Designing a minibinder against an archaeal YhbY protein

The target is an archaeal RNA-binding protein of the YhbY family, or possibly one domain of it. Its sequence is: MDKIKLKQHAKNLQPVLRIGKNGINENVVIEVEKLLKKRYIIKIKVLNNCPIEDIKQIIEFVLTKTGSELVSKVGNTFTIYRRKAKAK

The starting design is a helical minibinder of 70 residues: SELTAEEIIALYEYLLETNEEFLEFAEENAFQIVNAVAEALYDQAETEEENEEYSEMVFEFFEELLEKLA

This is the structural model for those sequences.
């Protein structure tokens, strides 16, 4: 899949979840799960007041905990999707 | 009166093949279209099995759409 095309399409998504001063925690996982139950692809924004500076750590946490996959990362936003396979 | 998951997919595929304005929209907004399809299908899912089946249909639609737009 062409990464330039993925980033282009991700630009037109609006963030549906913001990660701020509380960083990554179980509430973030709960909110991501709620969103992925209704949508295939979501964009998440990491706010400047987030205590975790390395967005890669945030991305890894979310992907691992929710079984989602990374579409793109642009600045302080990242876009993920989840294919709900029959078997784990 | 309500469209099936297969009929919803077919409607979006028909629009992408026949409606020039919709195709132009899709070239900038493929993720919005995939999310619209996903929302319509997931709203119909009453079991985990249906949810998994519809998710596979959304995945296939997504891959075909991106290939079409490549």
């Amino acid at each position: 899949m062409d990464k330039i095309k993925l980033k282009q399409h991700a630009k037109n998504l609006q963030p549906v979840l913001r990660i701020g001063k509380n960083g990554i925690n179980e509430n973030v996982v709960i909110e991501v799960e709620k969103l992925l139950k209704k949508r295939y692809i979501i964009k998440i924004k990491v706010l400047n007041n987030c205590p975790i500076e390395d967005i890669k750590q945030i991305i890894e946490f979310v992907l691992t905990k929710t079984g989602s996959e990374l579409v793109s990362k642009v600045g302080n936003t990242f876009t993920i999707y989840r294919r709900k396979a029959k078997a784990k | 009166s309500e469209l099936t998951a297969e009929e919803i997919i077919a409607l979006y595929e028909y629009l992408l093949e026949t409606n020039e304005e919709f195709l132009e929209f899709a070239e900038e907004n493929a993720f919005q279209i995939v999310n619209a399809v996903a929302e319509a299908l997931y709203d119909q899912a009453e079991t985990e099995e249906e949810n998994e089946e519809y998710s596979e249909m959304v995945f296939e639609f997504f891959e075909e759409l991106l290939e079409k737009l490549a």

The site takes in the target's N-terminal helix (L6, H9, A10), a stretch from K37 to I41, strand residues such as V71, and a basic C-terminal tail (R83, K84, K86). The binder meets it with its second and third helices. All structures and binding effects here are inferred by computation, and none has been observed. Each trial edits the incumbent, the best design so far, and is compared with it.

Trial 1 makes L69→I near the end of the binder's third helix, where the leucine only grazes target K5 and H9. Under this edit, predicted binding is essentially unaffected, and the starting design remains the incumbent. I69 makes a backbone hydrogen bond to target K5, while binder E52 loses touch with target K86. Exchanging similar hydrophobic side chains at the rim probably changes too little to matter.

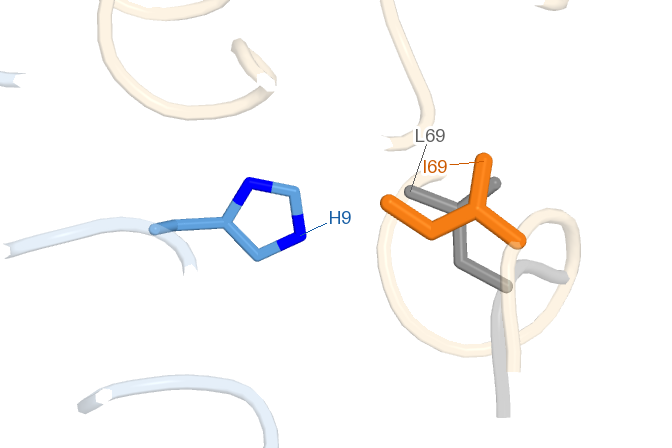
L69→I beside target H9, with the old side chain gray, the new one orange and target residues blue, as in all the close-ups. Dashes in these pictures mark polar contacts in a single prediction; some don't hold up in repeat predictions, and the text doesn't count them.

Trial 2 makes E52→D/F59→E in the third helix. E52 rests against target A85 and K86, and F59 against target Y40 and R83. Upon these edits, the complex is predicted to form more readily, and both are carried forward. D52 forms a salt bridge with target K84. E59 keeps the phenylalanine's partners and adds a salt bridge to R83 and a hydrogen bond to the K84 backbone, as binder E56 and S55 give up the equivalent bonds. Polar, acidic groups plausibly suit this basic tail, though neither edit can be credited alone.

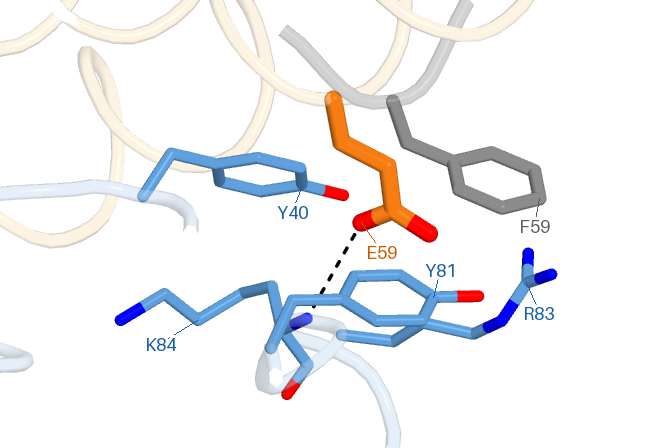
F59→E among target Y40, Y81, R83 and K84.

Trial 3 makes E28→L/F62→I. E28, in the second helix, has backbone hydrogen bonds with target H9 and N12, while F62, in the third, lies against target Y40 and Y81. The computed binding call is a large loss, and the incumbent stands. The variant finds no reliable placement on the target. A shorter, branched isoleucine may fail to reach both tyrosines, but the leucine in a polar spot could also be responsible.

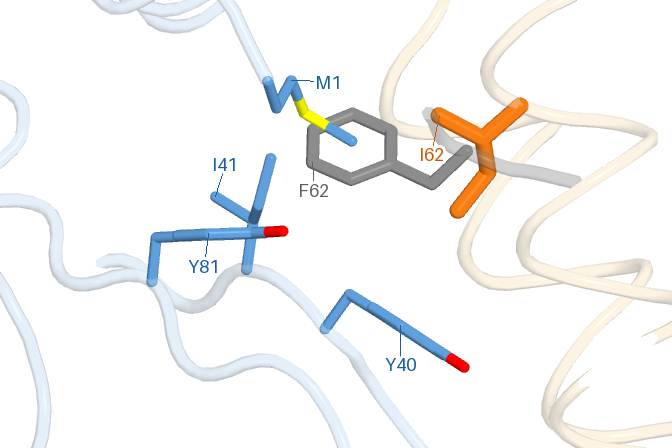
F62→I with target M1, Y40, I41 and Y81.

Trial 4 makes A70→Q at the binder's C-terminus, where the alanine has no lasting contact with the target. Under this edit, modelled binding is about the same, so the alanine stays. Q70 reaches target M1 and binder F31 picks up target T79, but binder residues 27 to 29 lose their backbone hydrogen bonds to target H9. A contact between two chain ends, both likely mobile, may be worth little.

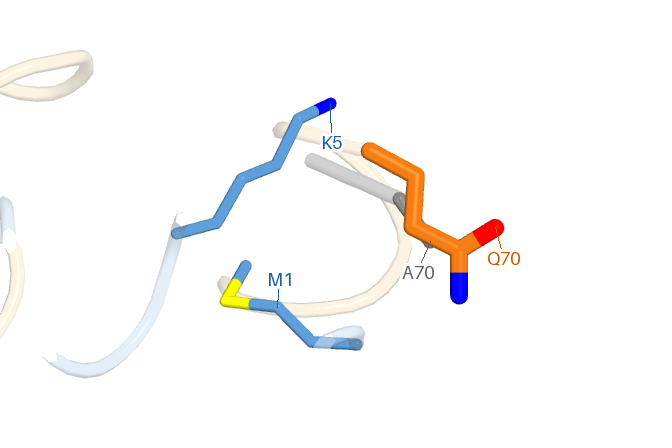
A70→Q near target M1 and K5.

Trial 5 makes A30→S in the second helix. The alanine sits against target H9 and shares a backbone hydrogen bond with it. Upon this edit, the complex is expected to form less readily, and the serine is dropped. S30 keeps both contacts and adds another hydrogen bond to H9, yet binder E28 and N29 lose their backbone bonds to that histidine. The hydroxyl may disturb a snug fit, and serine favors a helix less than alanine does.

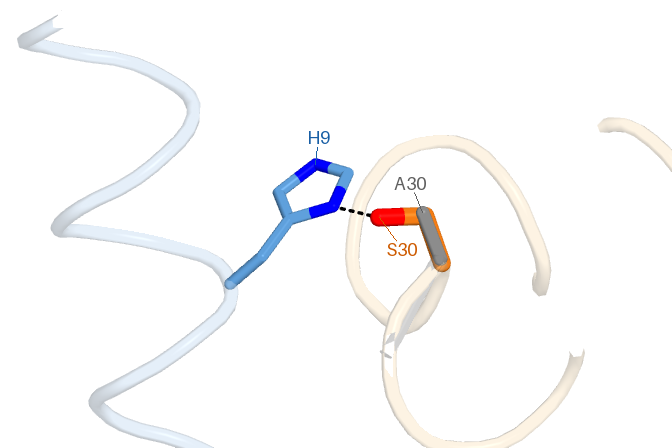
A30→S against target H9.

Trial 6 makes E27→K/F62→A. E27 has a backbone hydrogen bond with target H9, and F62 contacts target Y40 and Y81. The predicted binding call is a large loss, leaving the incumbent in place. No dependable complex emerges. Alanine removes the ring that meets the tyrosines, and lysine brings positive charge toward an already basic target, so either could be the cause.

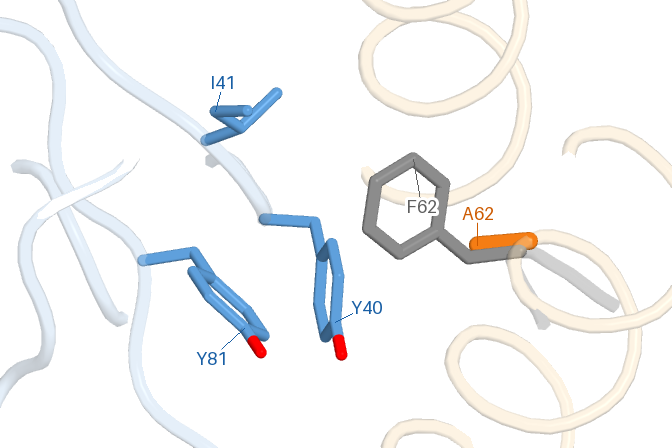
F62→A with target Y40, I41 and Y81, the variant overlaid on the incumbent's pose.

Trial 7 makes F31→W/E39→F in the second helix. F31 sits among target L6, H9, A10, L13, I41 and V71, and E39 forms a salt bridge with target R39. Under these edits, predicted binding is much worse, and neither is kept. The variant's position on the target is uncertain. Tryptophan may be too bulky for the largely hydrophobic pocket, although the loss of an acid next to R39 offers a second explanation.

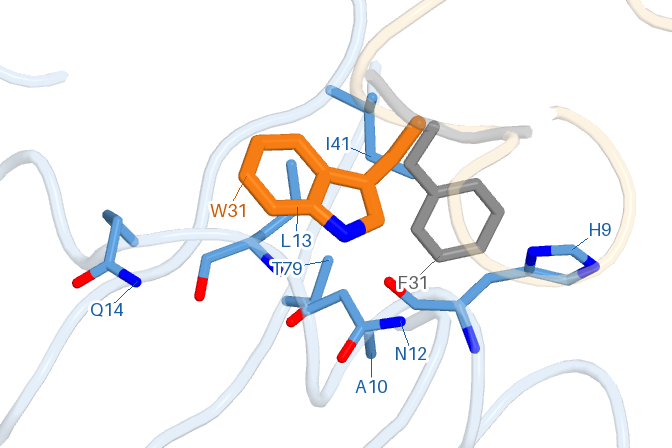
F31→W among target residues including H9, A10, L13, I41 and T79, overlaid on the incumbent's pose.

Trial 8 makes N51→H/S55→M in the third helix. N51 only brushes target K37, and S55 lies against target K84. Upon these edits, the modelled complex forms more readily, and the variant becomes the incumbent. H51 leans on K37 and hydrogen bonds to its backbone, whereas M55 hardly meets K84. Binder E48 gains a salt bridge to K37 and binder F31 reaches target T79, while binder E59 loses its salt bridge to target R83. A firmer hold around K37 is the likeliest reason, but the histidine is not tested alone.

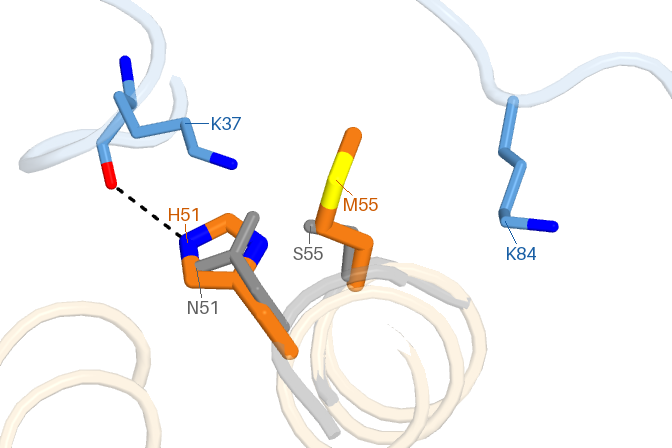
N51→H/S55→M with target K37 and K84.

Trial 9 makes F62→A by itself, at the ring that touches target Y40 and Y81. The computed binding call is a large loss, and F62 is retained. A62 makes no consistent target contact, the binder shifts, and its residues 27 to 29 lose their backbone hydrogen bonds to target H9. This single edit suggests that the ring helps seat the whole binder, and its removal could be enough to explain trial 6.

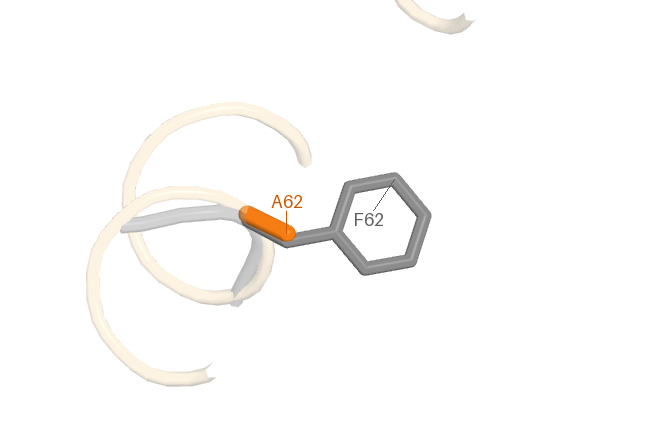
F62→A, with the old binder overlaid on the new pose and no target residue close enough to draw.

Trial 10 makes E39→Q/L66→E. E39 now only skims target K38, and L66 rests on target M1. Under these edits, expected binding is worse, and the incumbent is unchanged. Both new residues keep the same partners and binder A38 and Y42 gain contacts, but binder F31 loses target T79 and binder F62 loses target Y81. A carboxylate beside a methionine may unsettle the nearby hydrophobic packing, though the neutralized position 39 could contribute.

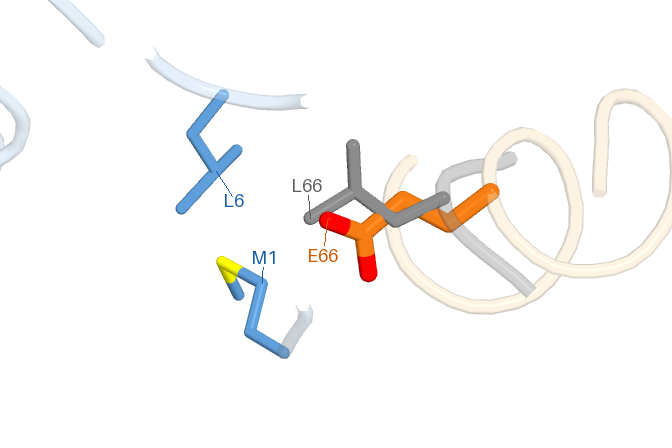
L66→E near target M1 and L6.

Trial 11 makes N29→V/N35→D in the second helix. N29 has a backbone hydrogen bond with target H9. N35 touches target R39 and I41 and hydrogen bonds to the backbone of target Y40 and I41. Upon these edits, the complex is predicted to form far less readily, and both are discarded. No trustworthy binding arrangement appears. Asparagine can both donate and accept hydrogen bonds, whereas charged aspartate only accepts, which may break the pairing with the target backbone. Valine could also distort the binder around position 29.

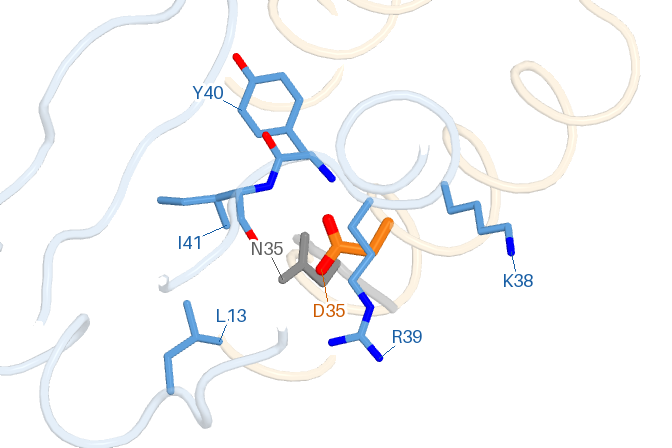
N35→D with target L13, K38, R39, Y40 and I41, overlaid on the incumbent's pose.

Trial 12 makes A26→P in the second helix, at a residue with only glancing contact with target H9. The modelled binding call is a large loss, so the alanine stays. The variant has no well-defined place on the target. Direct contacts do not explain this. Proline lacks a backbone NH and probably bends the segment that presents the following residues to H9.

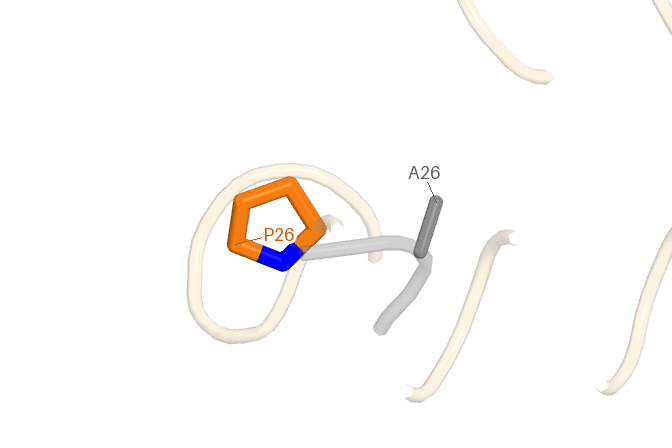
A26→P overlaid on the incumbent's pose, with no target residue close enough to draw.

Trial 13 makes F31→Y/E59→I. F31 occupies the pocket of target L6, H9, A10, L13, I41, V71 and T79. E59 lies against target Y40 and R83 and hydrogen bonds to the K84 backbone. Under these edits, predicted binding is much worse, and the incumbent holds. Y31 stays in the pocket and bonds to the L6 backbone but loses T79, and binder E27 and N29 lose their bonds to H9. I59 touches Y40, R83 and K84 but cannot make the glutamate's hydrogen bond. Burying a hydroxyl, giving up that bond, or both may be the cost.

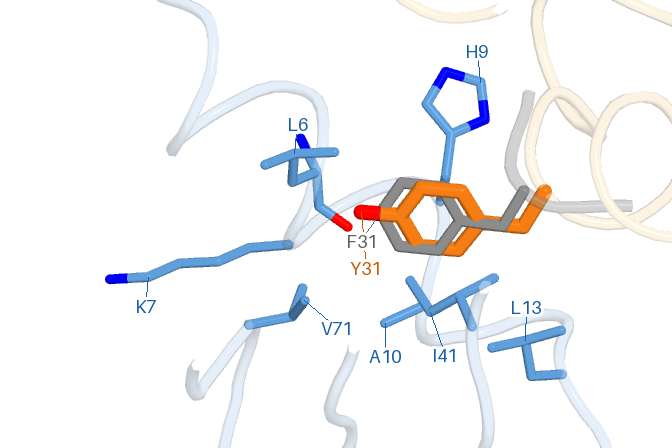
F31→Y among target L6, K7, H9, A10, L13, I41 and V71.

Trial 14 makes N35→Q/E59→Y. Both old side chains hydrogen bond to the target's backbone, N35 at Y40 and I41 and E59 at K84. Upon these edits, the computed complex forms far less readily, and neither is adopted. The binder cannot be placed with any certainty. Glutamine keeps the amide but may overshoot its partners, and tyrosine may fit poorly against the tail. Their effects cannot be separated.

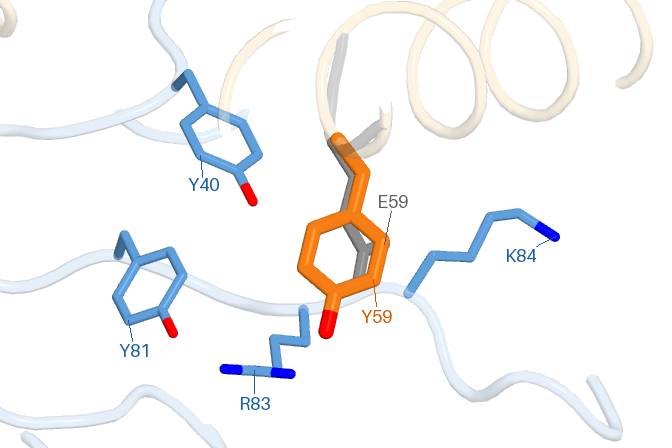
E59→Y with target Y40, Y81, R83 and K84, overlaid on the incumbent's pose.

Trial 15 makes E59→Q, at the glutamate that touches target Y40 and R83 and bonds to the K84 backbone. The predicted binding call is a gain, and this variant becomes the incumbent. Q59 keeps all these contacts, while binder A38, Y42 and M55 gain packing against target Y40, R39 and K84, respectively. With the R83 salt bridge absent since trial 8, a neutral amide probably keeps the useful hydrogen bond at a lower cost of shedding water.

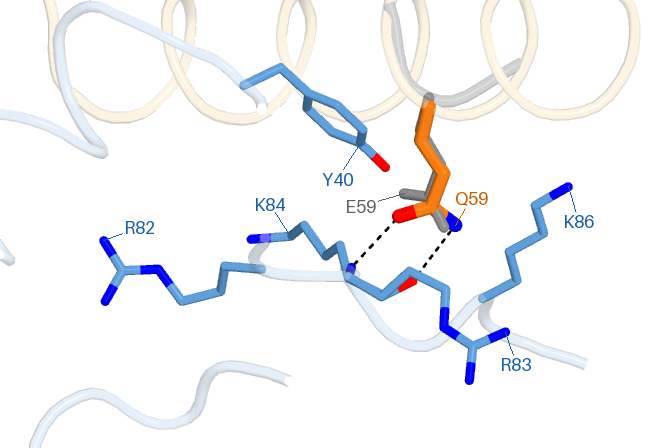
E59→Q with target Y40, R82, R83, K84 and K86.

Trial 16 makes Q59→R/F62→L. Q59 contacts target Y40, R83 and the K84 backbone, and F62 meets target Y40 and Y81. Under these edits, modelled binding is much worse, and both are rejected. R59 keeps only Y40 and puts positive charge close to R83. L62 no longer reaches Y81, and binder E63 loses its salt bridge to target K86. Repulsion and thinner packing are both plausible causes.

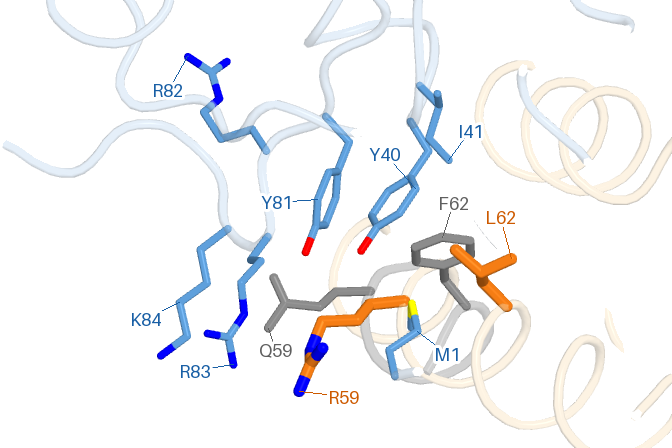
Q59→R/F62→L with target residues including Y40, Y81, R83 and K84.

The best design overall comes from trial 15 and carries N51→H/E52→D/S55→M/F59→Q relative to the start. It is predicted to bind far better than the starting design, with a confidently modelled interface. Its sequence is: SELTAEEIIALYEYLLETNEEFLEFAEENAFQIVNAVAEALYDQAETEEEHDEYMEMVQEFFEELLEKLA

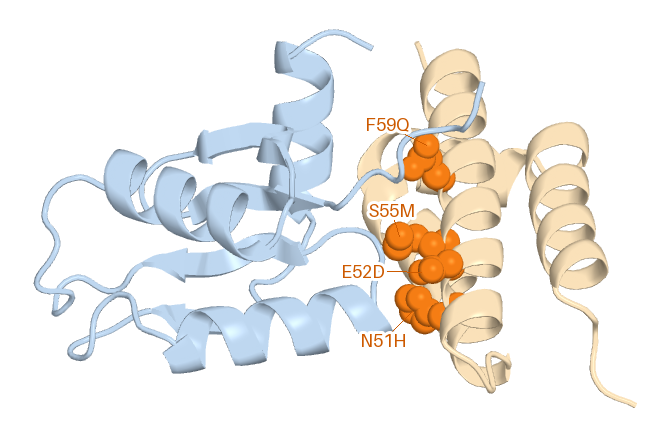
The whole final complex, with the target pale blue, the binder pale orange and the side chains that differ from the start as orange spheres.

Against this target, the predictions favor a phenylalanine at binder position 62, meeting target Y40 and Y81, and another at 31, in the pocket around target L6, L13 and I41. They favor asparagine at 35 for the backbone of target Y40 and I41, and alanines at 26 and 30 to preserve the segment facing target H9. The evidence for positions 31 and 35 comes only from paired edits.

Toward the target's basic residues, the favored design has a neutral amide at 59 bonding to the K84 backbone, H51 against K37, M55 against K84, and acids at 48, 52 and 63 paired with K37, K84 and K86. The edits tried at 69 and 70 make little predicted difference. The predictions argue against a smaller side chain at 62, proline at 26 and serine at 30. Less certainly, they disfavor a larger or more polar ring at 31, an acid at 66 and positive charge beside target R83.